The binder covers a patch of strands and loops on a HutD family protein from Gluconobacter, where a phenylalanine and several prolines lie among positively charged side chains.

Target sequence: MSIRHIRLPTVSASPWKNGAGTTRLLTEQPEWRLSVASITQPARFSSFAGLFRQMGLLTGNGVRLFPVSGAPPLLLDQPGSVIRFSGDLPLTGAPLNGPVDVLNLMRPDGSTGPDLTAITPENLPSDALLGFIAVDGHWDVTTKEQHYTLAPGDILLSEIPFKLTVLKAGQIAYAVT

The starting design, a 76-residue minibinder, meets this surface mainly through two helices: EDFKSKEEYKEYLKKELKLAFENMFRFFAVQGLSPKESPEFKKIGEQFRKAFEKKGIDFEEFLEEKEKEFEEAKKQ

Backbone model:
């Protein structure tokens, strides 16, 4: 299987029924999926029963998630952070200041991977990956197949784990491991 | 879900926005927090205000209505 190099703007955006955002599906595998949500207004979010969710911040100033259950809110406002929560959890989402784009990885409850992890110059990938998402800065990387210069919004994805070596680090990326 | 008309869809959008606000409002209200006491409530409230304006809903009037409902519910 080859590594796919994806530019996020080239991925079709599907509007939400409630008009508050769009979803770009990056990959859908039997045991996990990865998408980008663009959120432009406060809205109720759909629940995803039986799935475990992980979110990372791509652009914007962040989003606050308010569980309908009354559980404590979740905050995703730091570049390179990841929040993790049950897909059973019905939520209101509110962008903090202007539109926000977030990564959303979902996998079945009880499954053993993959996960989103933050990549910085101080925490470079050491194990095989299923994905690499450049967020801030330019990343020069190599795989067995080729060399890539990845700008923010460039994504490498594979159905089979691949090794990636960082030659020149940007500031922030996410890995799917 | 199919809607019978554009008017029905517009009413759905207004209802969804109001429900989203009520959920956020409840979190702050049970803590006794208003926009004056909470910078976070104020910041998020501004996002709701913008969305309400786009749909022609008076945000201040709706907020006052929810505050009154919450205070009345506390008496029971």
């Amino acid at each position: 299987m080859s590594i796919r190099h994806i530019r996020l703007p080239t991925v079709s955006a599907s509007p939400w029924k409630n008009g508050a955002g769009t979803t770009r599906l990056l990959t859908e595998q039997p045991e996990w999926r990865l998408s980008v949500a663009s959120i432009t207004q406060p809205a109720r979010f759909s629940s995803f029963a039986g799935l475990f969710r992980q979110m990372g911040l791509l652009t914007g100033n962040g989003v606050r998630l308010f569980p309908v259950s009354g559980a404590p809110p979740l905050l995703l406002d730091q570049p390179g952070s990841v929040i993790r929560f049950s897909g059973d959890l019905p939520l209101t989402g509110a962008p903090l200041n202007g539109p926000v784009d977030v990564l959303n990885l979902m996998r079945p409850d009880g499954s053993t991977g993959p996960d989103l992890t933050a990549i910085t110059p101080e925490n470079l990938p050491s194990d095989a990956l299923l994905g690499f998402i450049a967020v801030d800065g330019h990343w020069d990387v190599t795989t067995k197949e080729q060399h890539y210069t990845l700008a923010p919004g460039d994504i490498l994805l594979s159905e089979i784990p691949f090794k990636l070596t960082v030659l020149k680090a940007g500031q922030i990326a996410y890995a799917v491991t | 879900e199919d809607f019978k008309s554009k008017e029905e869809y517009k009413e759905y959008l207004k209802k969804e926005l109001k429900l989203a606000f009520e959920n956020m409002f409840r979190f702050f209200a049970v803590q006794g927090l208003s926009p004056k006491e909470s910078p976070e409530f104020k910041k998020i409230g501004e996002q709701f205000r913008k969305a309400f304006e786009k749909k022609g809903i008076d945000f201040e009037e709706f907020l006052e209505e929810k505050e009154k409902e919450f205070e009345e519910a506390k008496k029971q």

Every structure and binding effect described here is computed rather than measured. Each mutant carries replacements in the binder and is compared with the reference, the best design so far.

Q: Binder Phe28, on helix 1, rests against target Phe66. Could F28R give a tighter hold?

A: No, the predicted hold is looser. The mutant cannot be placed reliably on the target, so its contacts are unknown. A charge probably suits this nonpolar spot poorly.

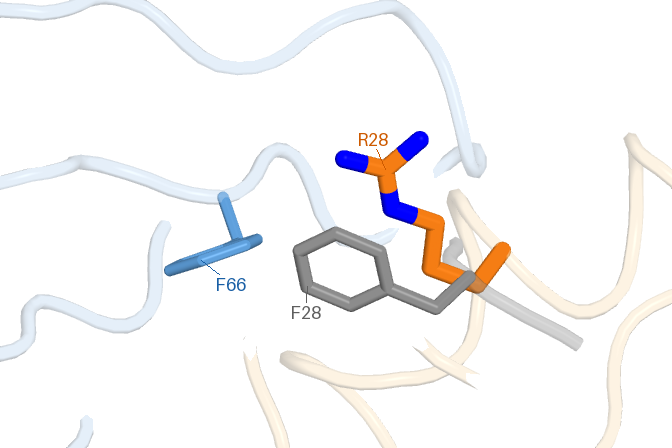
F28R beside target Phe66, with the old side chain gray, the new one orange and the target blue. Throughout, dashed lines are the polar contacts of just the one model drawn; only those that persist from model to model count as bonds in the text.

Q: Binder Lys4, in a loop, has no lasting contact, while Ile44, on helix 2, touches target Arg64, Phe66 and Leu96. Do K4D and I44T strengthen binding?

A: No, predicted binding stays about the same, and neither is kept. Thr44 reaches only target Phe66, and Asp4 stays uninvolved. The contacts do not explain why the lost packing costs so little.

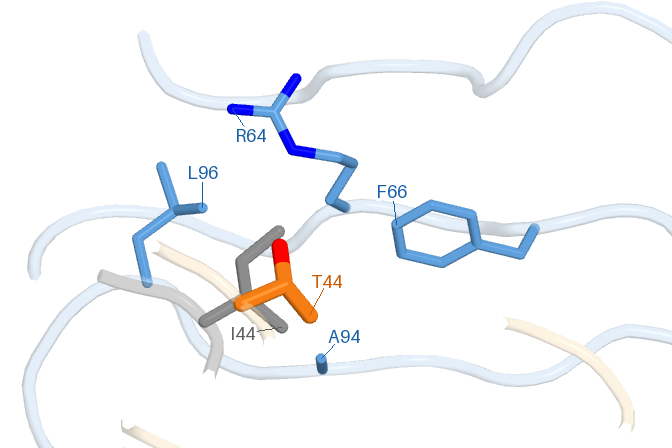
I44T with target Arg64, Phe66, Ala94 and Leu96.

Q: Binder Met24, on helix 1, lies against target Phe66. Suppose we swap in M24F. Would that be an upgrade?

A: Yes, a predicted upgrade, and this becomes the reference. Phe24 keeps the same partner, while binder Phe41 now meets target Arg64 and Phe66, although binder Glu40 loses its salt bridge to Arg64. A rigid ring may fit against Phe66 better than flexible methionine does.

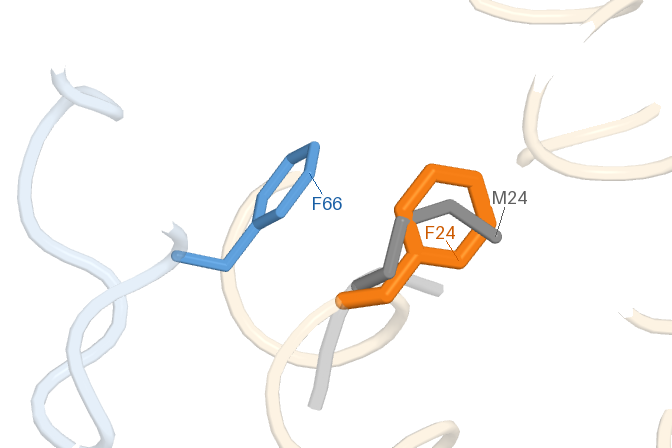
M24F with target Phe66.

Q: On helix 1, binder Ala20 touches target Ala43, binder Asn23 touches target Val68, and both hydrogen-bond to target Thr92, Ala20 through its backbone. With A20S and N23E, does the binder become less sticky?

A: Yes, it is predicted to be much less sticky. No dependable bound arrangement emerges. Added polarity at 20 or length at 23 may spoil a close fit, but neither can be singled out.

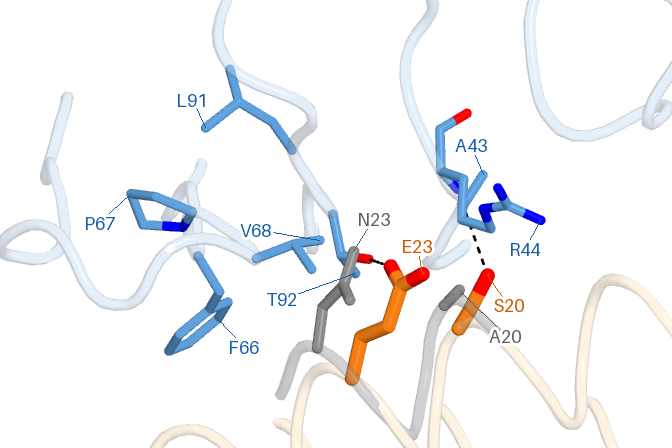
A20S and N23E with target Ala43, Arg44, Val68 and Thr92.

Q: Binder Phe27, on helix 1, covers target Phe66 and the loop residues Pro72 and Pro73. Could F27A tighten the hold?

A: No, the computed hold is looser. Alanine retains Phe66 but misses both prolines, whose rings likely favor a broad aromatic face.

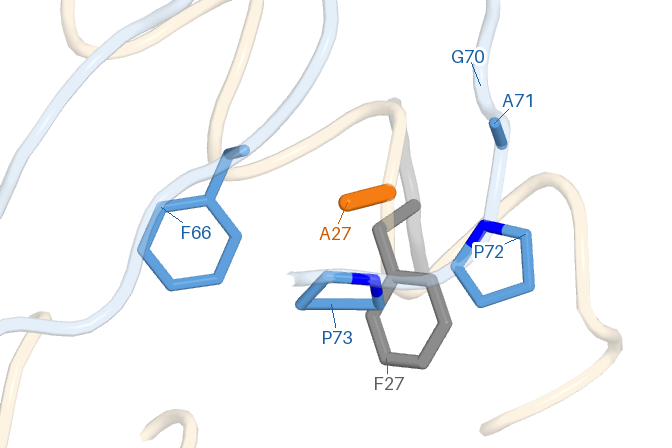
F27A with target Phe66, Pro72 and Pro73.

Q: Does F27L, replacing that same ring over target Phe66, Pro72 and Pro73, strengthen binding?

A: No, predicted binding gets far weaker. Leucine touches target Phe66, Gly70 and Pro73 but misses Pro72, and binder Ala20 loses its hydrogen bond. Being hydrophobic seems insufficient here, and the branched shape may shift the helix.

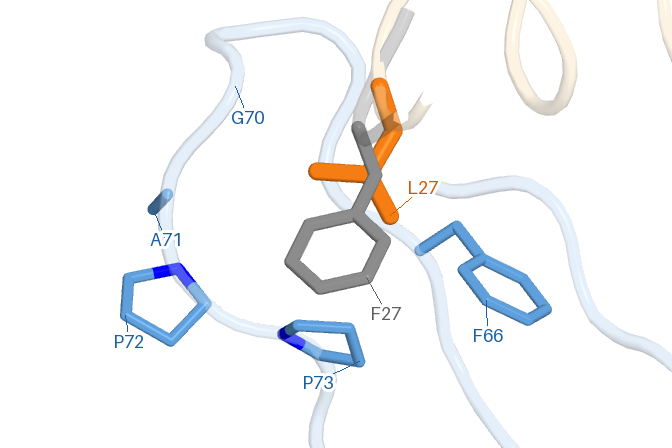
F27L with target Phe66, Gly70, Pro72 and Pro73.

Q: Binder Phe41, on helix 2, contacts target Arg64, Phe66 and Pro73. Would swapping in F41I be an upgrade?

A: No, a predicted downgrade. Isoleucine makes no persistent contact, probably because it lacks the ring's reach.

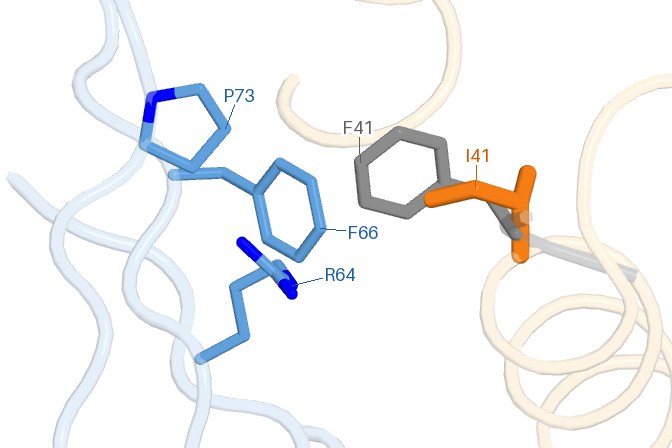
F41I with target Arg64, Phe66 and Pro73.

Q: Binder Asn23 sits against target Val68 and Thr92, while binder Ala51, on helix 2, has no stable partner. With N23D and A51L, does the binder become less sticky?

A: No, it is predicted to be much stickier, and both replacements join M24F in the reference. Asp23 keeps the old contacts and takes over from binder Glu16 in a salt bridge with target Arg44. Leu51 reaches target Gln41 and Pro42. The charge pairing, the added nonpolar contact or both could be responsible.

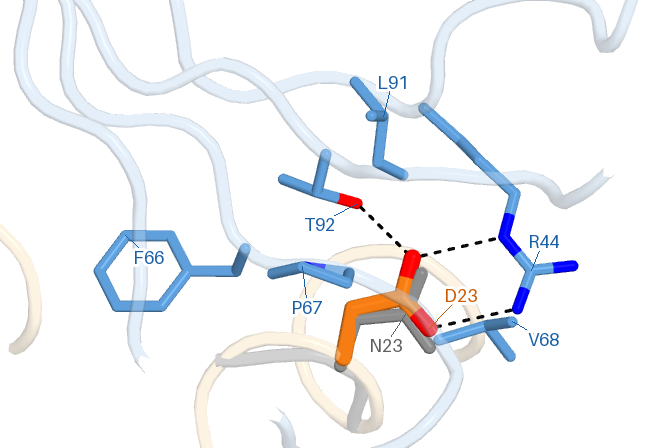
N23D with target Arg44, Val68 and Thr92.

Q: Binder Phe27 now lies on target Pro72 and Pro73, and binder Leu51 on target Gln41 and Pro42. Could F27A with L51A give a tighter hold?

A: No, the modelled hold is far looser. Ala27 touches target Phe66 and Pro73 but not Pro72, and Ala51 falls out of contact. Trimming both side chains probably removes support from separate loops.

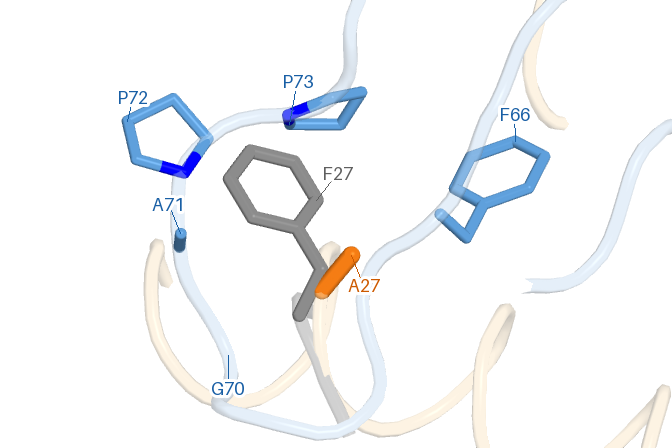
F27A with target Phe66, Pro72 and Pro73.

Q: Binder Glu40, on helix 2, pairs with target Arg64 and touches Leu96, while binder Phe27 covers the prolines. Do F27L and E40K strengthen binding?

A: No, computed binding gets much weaker. Leu27 again misses target Pro72. Lys40 still touches Arg64, but a salt bridge has given way to neighboring positive charges, which likely repel.

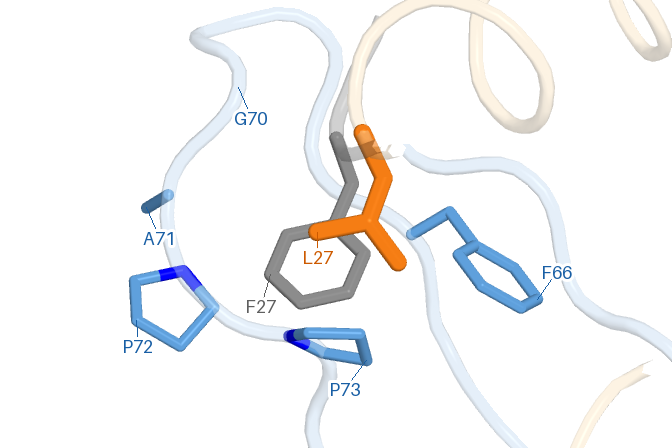
F27L with target Phe66, Pro72 and Pro73.

Q: Suppose F27L alone replaces the ring on target Pro72 and Pro73 in this reference. Would that be an upgrade?

A: No, a predicted downgrade. Leucine trades target Pro72 for Phe66, apparently a poor exchange. The loss is smaller than with E40K included, suggesting that the charge reversal does harm of its own.

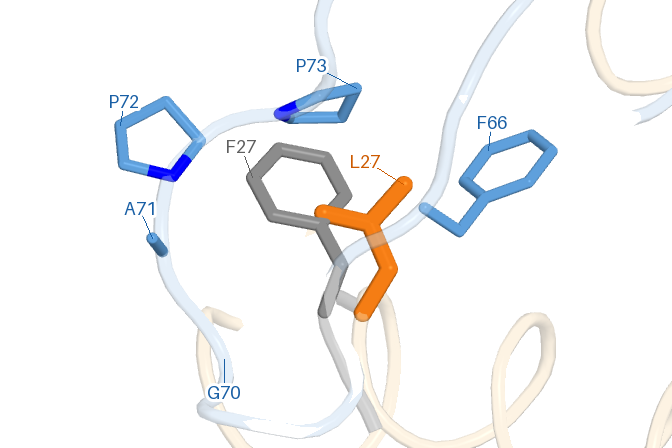
F27L with target Phe66 and Gly70 through Pro73.

Q: Binder Arg26, on helix 1, hydrogen-bonds to the backbone of target Val68 and touches Gly70, next to binder Phe27 on the prolines. With R26W and F27P, does the binder become less sticky?

A: Yes, less sticky in the prediction. Trp26 finds no lasting partner, and Pro27 keeps only target Pro73. Proline may also strain the helix, though the two effects cannot be separated.

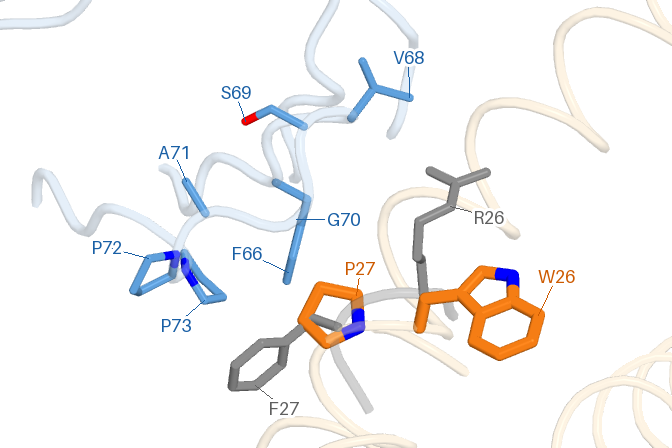
R26W and F27P with target Val68, Gly70, Pro72 and Pro73.

Q: Binder Asp23 engages target Arg44, Val68 and Thr92, and binder Phe27 the proline pair. Could D23S with F27Y tighten the hold?

A: No, the predicted hold stays similar, and the reference stands. Ser23 keeps only the hydrogen bond to Thr92, while binder Glu16 resumes pairing with Arg44. Tyr27 covers both prolines plus target Phe66 and Gly70. These gains may offset the loss of aspartate.

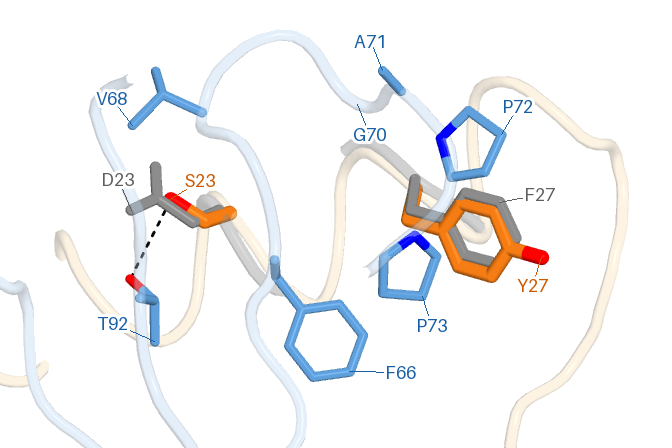
D23S and F27Y with target Phe66, Pro72, Pro73 and Thr92.

Q: Binder Glu1, in the opening loop, only grazes target Lys17. Does E1M strengthen binding?

A: No, predicted binding stays about the same, and the replacement is dropped. Methionine brushes Lys17 just as lightly, so this end probably contributes little.

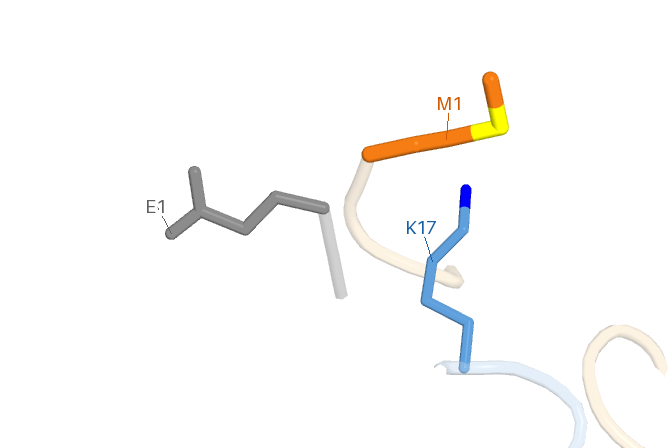
E1M with target Lys17.

Q: Binder Leu19, on helix 1, leans on target Arg44, and binder Phe27 on the prolines. Suppose we swap in L19E and F27Y. Would that be an upgrade?

A: No, the prediction is more of a wash, and neither is kept. Glu19 adds a salt bridge to Arg44, and Tyr27 holds both prolines. The new charge pair may only repay the cost of shedding water.

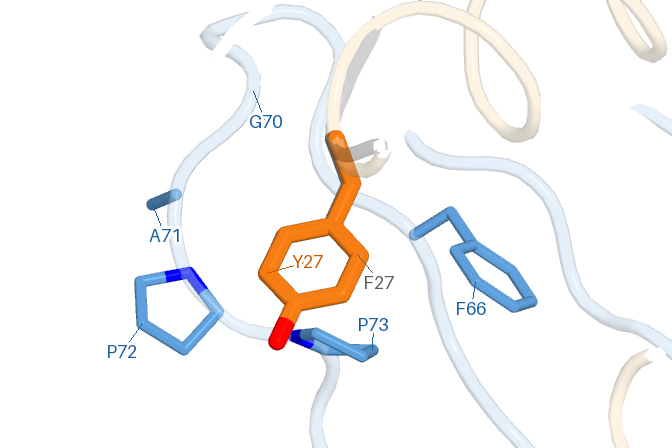
F27Y with target Pro72 and Pro73.

Q: Binder Tyr12, on helix 1, lies along target Lys17 and Asn18, and binder Leu51 against target Gln41 and Pro42. With Y12Q and L51T, does the binder become less sticky?

A: Yes, it is predicted to be far less sticky. Gln12 has no lasting contact, and Thr51 only skims its partners. Smaller, more polar side chains likely cover these loops poorly, but the share of each is unknown.

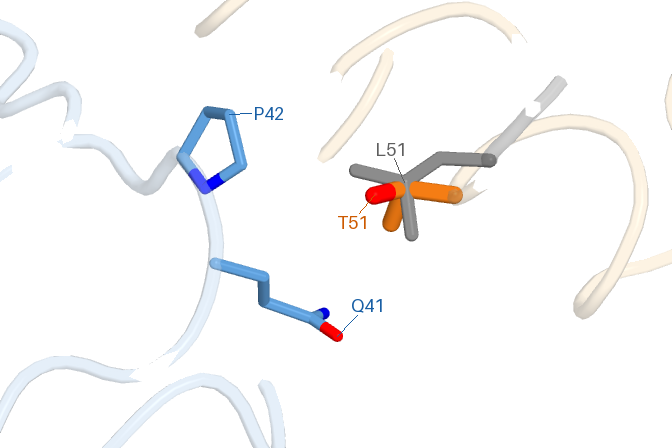
L51T with target Gln41 and Pro42.

Q: Binder Phe24 sits against target Phe66. Could F24M, restoring the starting residue, give a tighter hold?

A: No, the computed hold is looser. Methionine still touches Phe66, so the difference probably lies in quality of fit, consistent with the earlier M24F result.

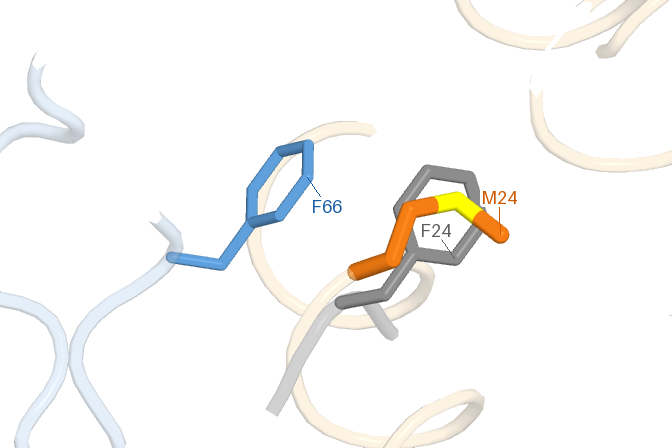
F24M with target Phe66.

The best design carries N23D, M24F and A51L, and is predicted to bind far better than the start, with a confidently modelled interface: EDFKSKEEYKEYLKKELKLAFEDFFRFFAVQGLSPKESPEFKKIGEQFRKLFEKKGIDFEEFLEEKEKEFEEAKKQ

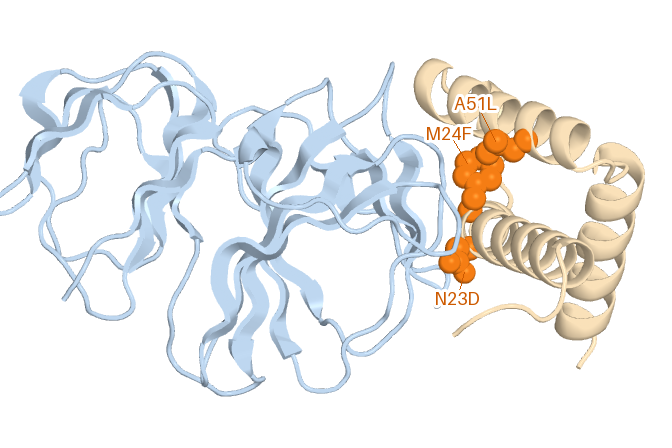
The final complex, with the target pale blue, the binder pale orange and the side chains of N23D, M24F and A51L as orange spheres.

What, then, does this target want? The predictions favor aromatic rings around target Phe66, Pro72 and Pro73, supplied by binder Phe24, Phe27 and Phe41. Tyrosine appears tolerable at 27, though it is seen only alongside other replacements. They also favor binder Asp23 near target Arg44 and Thr92 together with binder Leu51 against target Gln41 and Pro42, a gain that belongs to the pair. Binder Glu40 appears worth keeping opposite target Arg64.

The predictions disfavor the nonaromatic residues tried at binder positions 24, 27 and 41, arginine at 28 and, probably, lysine at 40. On the weaker evidence of paired replacements, they also favor leaving binder Tyr12, Ala20 and Arg26 in place.